# Mutating a minibinder against Plasmodium bis(5'-nucleosyl)-tetraphosphatase

The target was bis(5'-nucleosyl)-tetraphosphatase [asymmetrical] from Plasmodium.

Target sequence: MKINIIKAFGILLCRLKKYNPVTTGDINKFEFLFLKASYADKHWTPPKGLHENNESGLETAVRETLEETGINKDKYKLLNYQKTLKYNVKDKPKETTYYLAMLLNNEENVILSDEHTDYKWIGSHESDTYNLPESLADLLKEAEEFLNKEQL

Starting minibinder: MIDKRALFESRLEEAREYSPDPAAVEILASFVESLIEREKFSDRAVRRVVKFSRDLVNGNADPLYNQLPF

Here is the predicted structure of the unmutated complex.
């Protein structure tokens, strides 16, 4: 019997919220794109998918983002940050690598594939509202730390 | 192909009959039910149902589990 680690790759796609100097300051200035699965527990994750023949992980992430959201790679800028989350799904090991990117146009349309029923731009402070698992909630905080160091 | 609902149901039944992984079959059923309820019968959806069913019949649930949230 072979034991295979399932490897998925996705884009953690970020955008800036509109600035409001009176009420928000800079604390919650980033939002990240999450999609709601149409099946099972209907969890929220960034766009992601399976590695295909002869693709790098980044090529997979870019392709799956286009397929699941309609957002082409020319609509965002990849940043120098990535993180691999490791977890089990029904006792099978899975790894998902997310590559951080910044959306070039905050009003970019999202066109979902049939695997998802909704999308949301989620701030790190909203992780509990959307029942994000701890690993994804931590990812959002770490991505914000990276973004703040880059003074984006 | 006139009746993609019947196709989905047939593929799910095949997976129920031959798959060694009933938990994976339940997930496929959830996906198929959602597609039918929303009337989503795109070519992509059809290819996904057919592929996942075939994978389960062949004893390979890993692709289906990769599509789970998280």
């Amino acid at each position: 019997m072979k034991i295979n680690i399932i490897k998925a790759f996705g884009i953690l796609l970020c955008r800036l919220k509109k600035y409001n100097p009176v009420t928000t300051g800079d604390i919650n200035k980033f939002e990240f794109l999450f999609l709601k699965a149409s099946y099972a527990d209907k969890h929220w994750t960034p766009p992601k998918g399976l590695h295909e023949n002869n693709e790098s992980g980044l090529e997979t992430a870019v392709r799956e983002t286009l397929e699941e959201t309609g957002i082409n790679k020319d609509k965002y800028k990849l940043l120098n940050y990535q993180k691999t989350l490791k977890y089990n799904v029904k006792d099978k090991p899975k790894e998902t690598t997310y590559y951080l990117a910044m959306l070039l146009n905050n009003e970019e349309n999202v066109i979902l594939s049939d695997e998802h029923t909704d999308y949301k731009w989620i701030g790190s402070h909203e992780s509990d509202t959307y029942n994000l698992p701890e690993s994804l909630a931590d990812l959002l905080k770490e991505a914000e730390e990276f973004l703040n160091k880059e003074q984006l | 192909m006139i009746d993609k609902r019947a196709l989905f149901e047939s593929r799910l039944e095949e997976a129920r009959e031959y798959s060694p992984d009933p938990a994976a079959v339940e997930i496929l059923a959830s996906f198929v039910e959602s597609l039918i309820e929303r009337e989503k019968f795109s070519d992509r959806a059809v290819r996904r149902v057919v592929k996942f069913s075939r994978d389960l019949v062949n004893g390979n649930a890993d692709p289906l589990y990769n599509q789970l949230p998280f």

All structures and effects on binding were predicted by computer, not measured.

## Design 1: R44->Y and P69->G

With R44->Y and P69->G, the design ranked far above the starting reference in predicted binding. On binder helix 3, R44 had formed salt bridges with target E67 and E115, whereas the tyrosine rested against target S113. In the binder's tail, glycine gave up proline's packing on target H43 and only grazed the surface.

Glycine's flexibility may have helped nearby residues settle, as binder N66 gained a backbone hydrogen bond to target K48. Neither mutation was tested alone, and both went into the new reference.

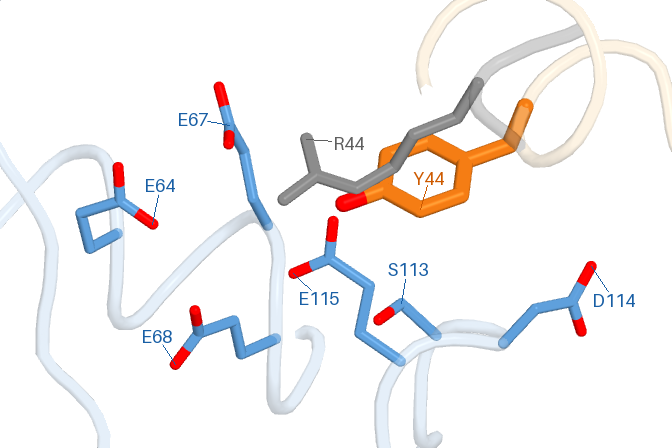
R44->Y near target E67, S113 and E115, with the old side chain in gray, the new one in orange and target residues in blue. Each close-up shows one of several predicted models, with close polar atoms joined by dashes; the discussion ignores those that don't recur across predictions.

## Design 2: V50->E and N66->D

Predicted affinity following V50->E and N66->D turned out higher, and both were kept. Binder position 50 had no steady contact before or after. On helix 4, D66 retained asparagine's backbone hydrogen bonds to target K48 and K94 and added salt bridges to both. Placing a negative charge between these lysines, with little change in shape, was the likelier source of the gain.

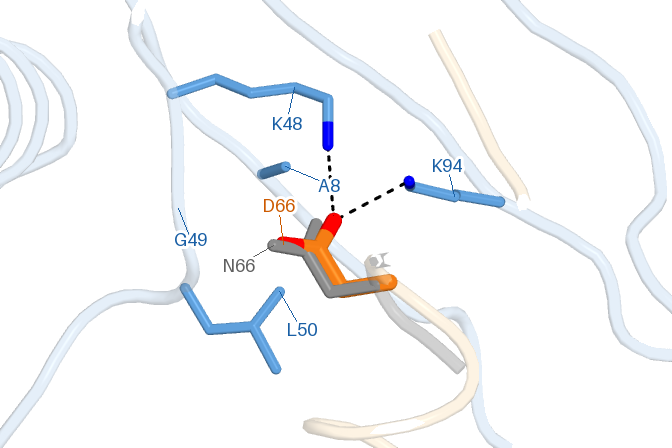
N66->D beside target K48, L50 and K94.

## Design 3: Y65->R and D66->M

The call for Y65->R and D66->M was that predicted binding fell sharply. Binder Y65 had lain against target V89, K90 and K92, next to the lysines paired with binder D66. The mutant could not be placed reliably, so its contacts were unknown. Adding a positive charge while removing a negative one plausibly clashed with this lysine-rich patch.

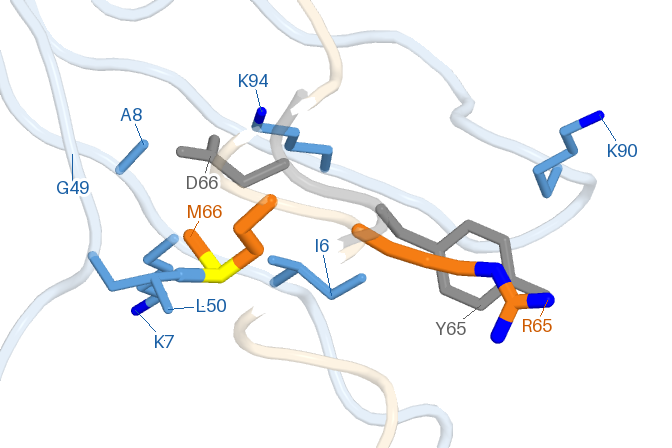
Y65->R and D66->M with target L50, K90 and K94.

## Design 4: Y65->D and D66->S

Carrying Y65->D and D66->S, the binder formed a much weaker modelled interaction than the reference. D65 made a backbone hydrogen bond to target K94 but lost the ring's packing, while S66 touched target L50 without any salt bridges. The binder also shifted on the target. Moving the acid one position along apparently could not replace the original pairing of ring and charge.

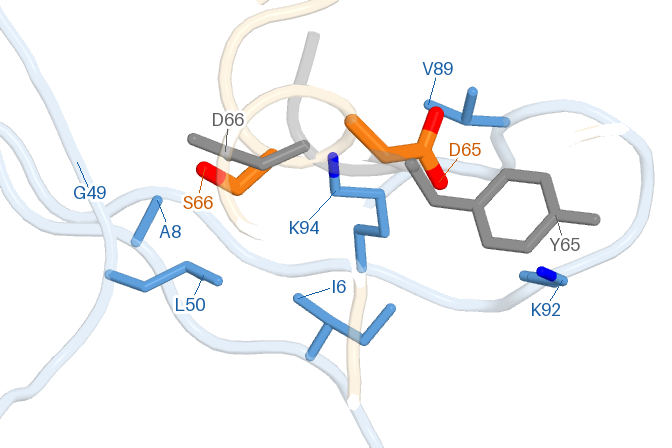
Y65->D and D66->S near target L50, V89, K92 and K94.

## Design 5: Y44->R, D66->N and G69->P

For Y44->R, D66->N and G69->P, the computed verdict was strongly destabilizing for binding. Binder R44 again paired with target E115 and binder P69 returned to target H43, but the contact with target S113 and the salt bridges to the target's lysines disappeared. Only V50->E still separated this sequence from the start, suggesting that it could not account for the earlier gains alone.

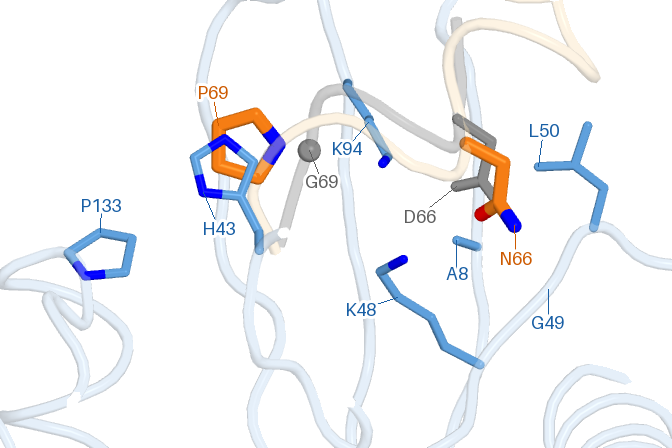
D66->N and G69->P with target H43, K48, L50 and K94.

## Design 6: I27->M, S30->V and R48->Y

Together, I27->M, S30->V and R48->Y seemed to diminish predicted affinity greatly. On binder helix 2, I27 had touched target Y39 and S30 had hydrogen-bonded to the backbone of target A40. Binder R48 had paired with target E115. Valine lacks serine's hydroxyl and tyrosine lacks arginine's charge, but no trustworthy structure emerged to show which loss mattered.

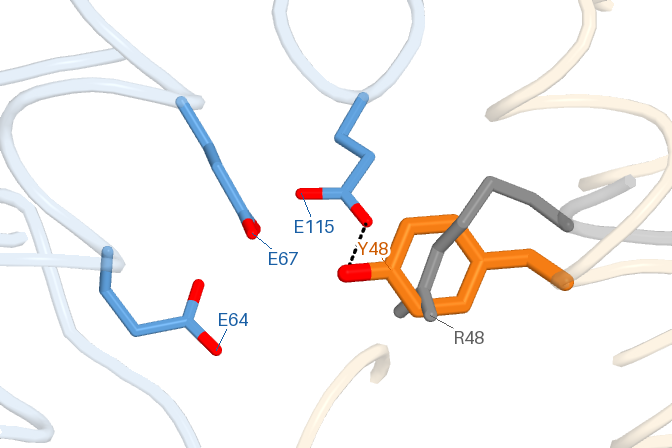
R48->Y near target E64, E67 and E115.

## Design 7: D66->E and G69->L

With D66->E and G69->L, the design was predicted to rank far below the reference. Binder E66 kept the negative charge yet lost the salt bridges to target K48 and K94, and binder L69 only brushed target H43 and K48. Glutamate may have been too long for the site, or leucine may have restricted the tail.

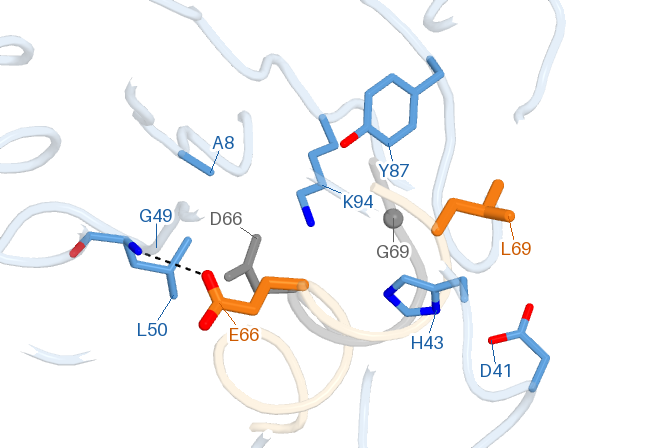
D66->E and G69->L among target H43, L50, Y87 and K94.

## Design 8: K40->R and F70->Q

Computed affinity after K40->R and F70->Q was essentially unchanged, so design 2 remained the reference. In a binder loop, R40 added a salt bridge to target D114. At the binder's tip, Q70 lost phenylalanine's contact with target L85 but stayed against Y87, P133 and L136 and hydrogen-bonded to S135. This partly hydrophobic site appeared to tolerate a polar side chain.

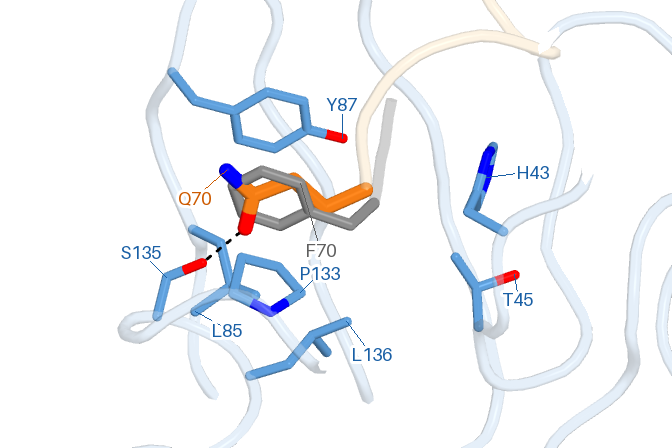
F70->Q beside target L85, Y87, P133 and S135.

## Design 9: K40->H, R48->K and F70->L

For K40->H, R48->K and F70->L, the prediction was that binding went steeply down. The contacts did not explain it. Binder H40 gained a hydrogen bond to target D114, binder K48 preserved the salt bridge to target E115, and binder L70 touched the same residues as phenylalanine had. None could be singled out as the cause.

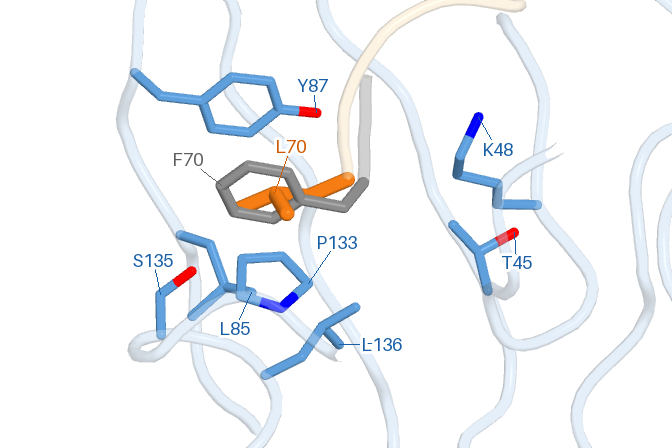
F70->L with target L85, Y87, P133 and L136.

## Design 10: A23->E and R48->K

Carrying A23->E and R48->K, the binder formed a stronger predicted interaction and became the reference. On helix 2, A23 had made no lasting contact, while the longer, acidic glutamate reached target K90 and formed a salt bridge. Binder K48 kept its charge pairing with target E115 and also packed against it.

The new salt bridge offered a plausible explanation. The result also suggested that R48->K had not been solely responsible for the drop in design 9.

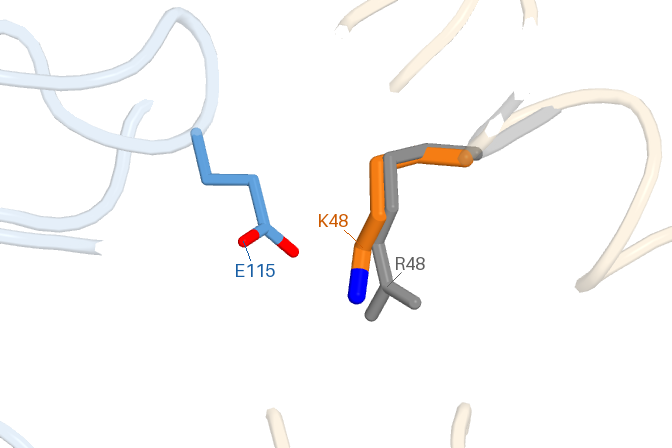
R48->K next to target E115.

## Design 11: F31->Y and D62->V

The modelled verdict on F31->Y and D62->V was heavily destabilizing for binding. Both positions kept their partners, with binder Y31 against target Y39 and E115 and binder V62 against target I6. The losses lay elsewhere, including the salt bridge from binder D66 to target K48 and the hydrogen bond from binder Y44 to target E115. The added hydroxyl or the missing acid may have disturbed the fit indirectly.

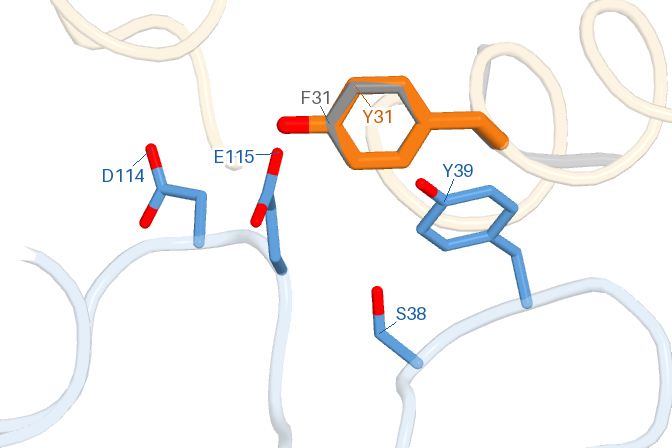
F31->Y near target S38, Y39, D114 and E115.

## Design 12: S34->F, Y44->N and D66->I

S34->F, Y44->N and D66->I appeared to cut expected affinity severely, and no dependable binding arrangement was found. In the reference, binder S34 had hydrogen-bonded to the backbone of target S38, binder Y44 had covered target S113 and E115, and binder D66 had bridged target K48 and K94. Crowding at 34, the lost ring at 44 or the lost charge at 66 could each have contributed.

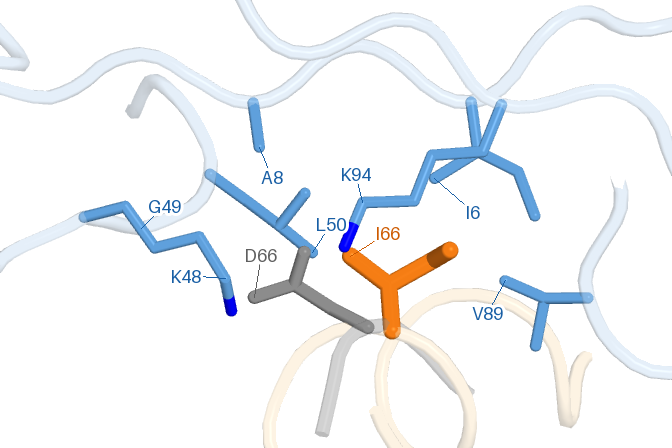
D66->I with target K48, L50 and K94.

## Design 13: P63->R and F70->Y

With P63->R and F70->Y, the design ranked alongside the reference in predicted binding and was not adopted. On binder helix 4, R63 still touched target L50 and added a hydrogen bond to the backbone of target H51. Binder Y70 reproduced phenylalanine's contacts, so its hydroxyl seemed to be accommodated without finding a useful partner.

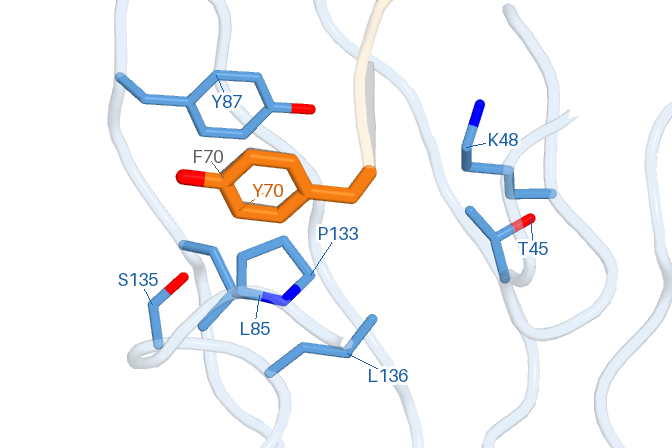
F70->Y beside target L85, Y87, P133 and L136.

## Design 14: Y44->R and V57->A

Modelled affinity following Y44->R and V57->A came out lower. Binder position 57 had no regular contact in either form. Binder R44 made a salt bridge to target E115 but gave up tyrosine's packing on target S113 and E115. This hinted that the ring suited the site better than a positive charge, although an effect of V57->A on the binder's fold could not be excluded.

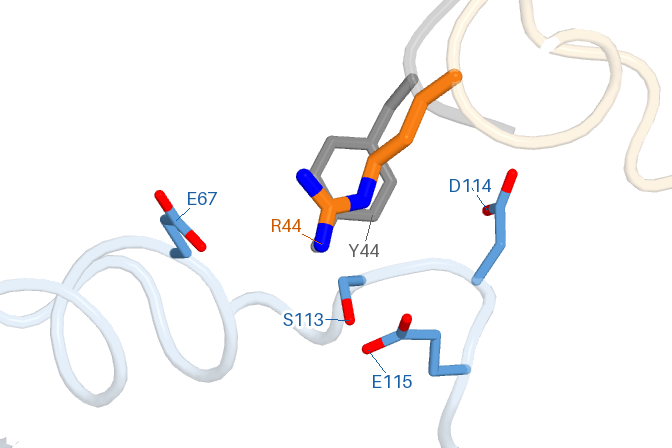
Y44->R near target E67, S113, D114 and E115.

## Design 15: Y44->R and K48->R

The call on Y44->R and K48->R was a large drop in predicted binding. Both arginines paired with target E115, and binder R44 also reached target E67. However, the tyrosine's packing vanished, as did contacts from binder I27, D62 and P63 to target Y39, I6 and L50, respectively. Matching the local charge apparently did not make up for a poorer overall fit.

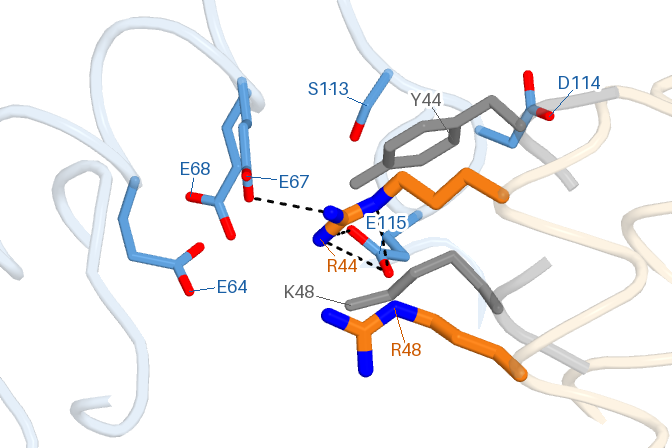
Y44->R and K48->R with target E67, S113 and E115.

## Design 16: F52->R and F70->Q

Carrying F52->R and F70->Q, the binder roughly matched the reference in computed binding, so design 10 stayed in place. On helix 3, F52 had hardly reached target Y39 and E115, whereas arginine hydrogen-bonded to the former and made a salt bridge with the latter. Binder Q70 again bonded to target S135. Losses nearby, including the hydrogen bond from binder Y44 to target E115, may have offset these additions.

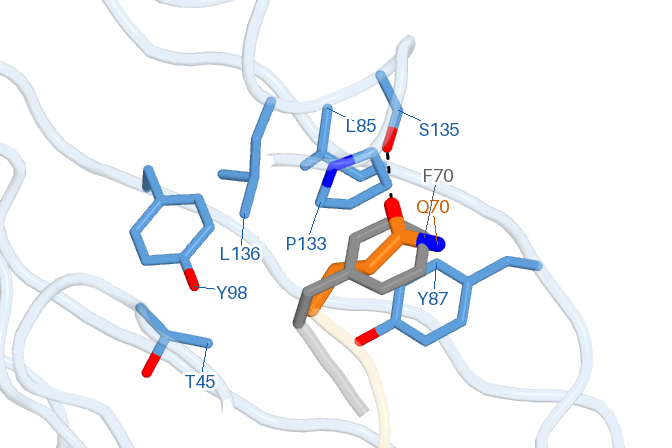
F70->Q among target Y87, Y98, P133 and S135.

## Design 17: F52->R, Q67->A and F70->N

For F52->R, Q67->A and F70->N, the predicted verdict was stabilizing for binding, and all three were kept. Binder R52 again engaged target Y39 and E115, while binder K48 switched from target E115 to E67. Binder A67 still touched target Y39 without glutamine's hydrogen bond, and binder N70 retained only the packing on target Y87 and P133.

Since design 16 also contained R52, the difference pointed to positions 67 and 70, perhaps in combination with it. Their reduced contacts did not explain the gain.

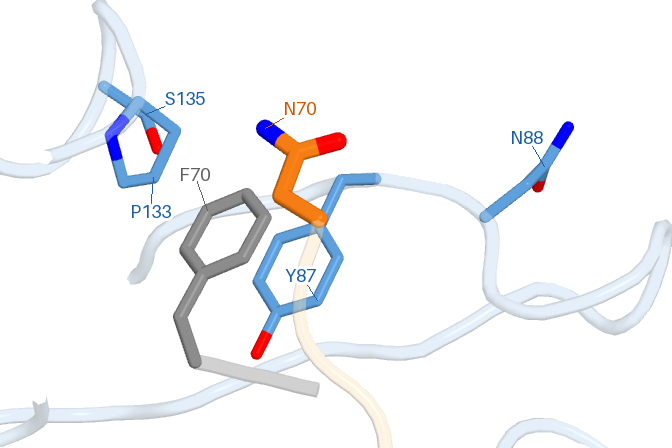
F70->N near target Y87, P133 and S135, with the old binder laid onto the new pose.

## The resulting binder

Design 17 was the best overall, with predicted binding far above that of the start. It carried A23->E, R44->Y, R48->K, V50->E, F52->R, N66->D, Q67->A, P69->G and F70->N.

Final sequence: MIDKRALFESRLEEAREYSPDPEAVEILASFVESLIEREKFSDYAVRKVEKRSRDLVNGNADPLYDALGN

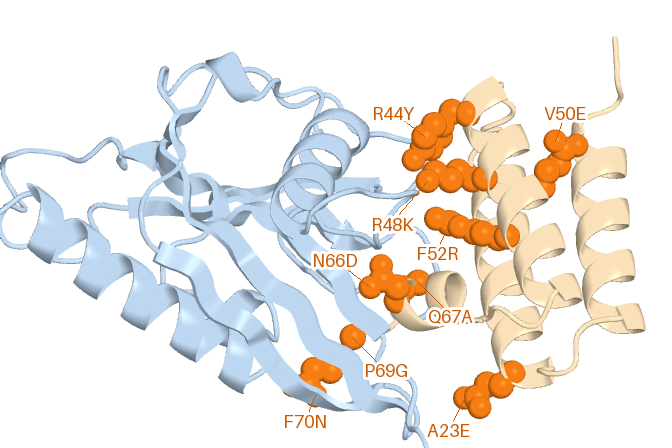
The final complex, with the target in pale blue, the binder in pale orange and side chains that differ from the start as orange spheres.

## What this target wanted from a binder

The predictions favored acids facing the target's lysines: a short aspartate at binder position 66 between target K48 and K94, and a glutamate at 23 reaching target K90. Around the target's S113 to E115 loop and nearby E67, they favored a binder tyrosine at 44, with positive charge supplied by lysine at 48 and arginine at 52.

The best binder also kept I27 and F31 against target Y39, small hydrogen-bonding serines at 30 and 34, and Y65 against target K90 and K92. It had small residues at 67 and 69, while position 70 accepted either aromatic or amide side chains.

The predictions went against designs that replaced binder D66 or Y65, restored arginine at 44, or put proline or leucine at 69, and against those that altered the helix 2 residues facing target S38 to A40. Because mutations always came in groups, these preferences for individual positions remained inferences.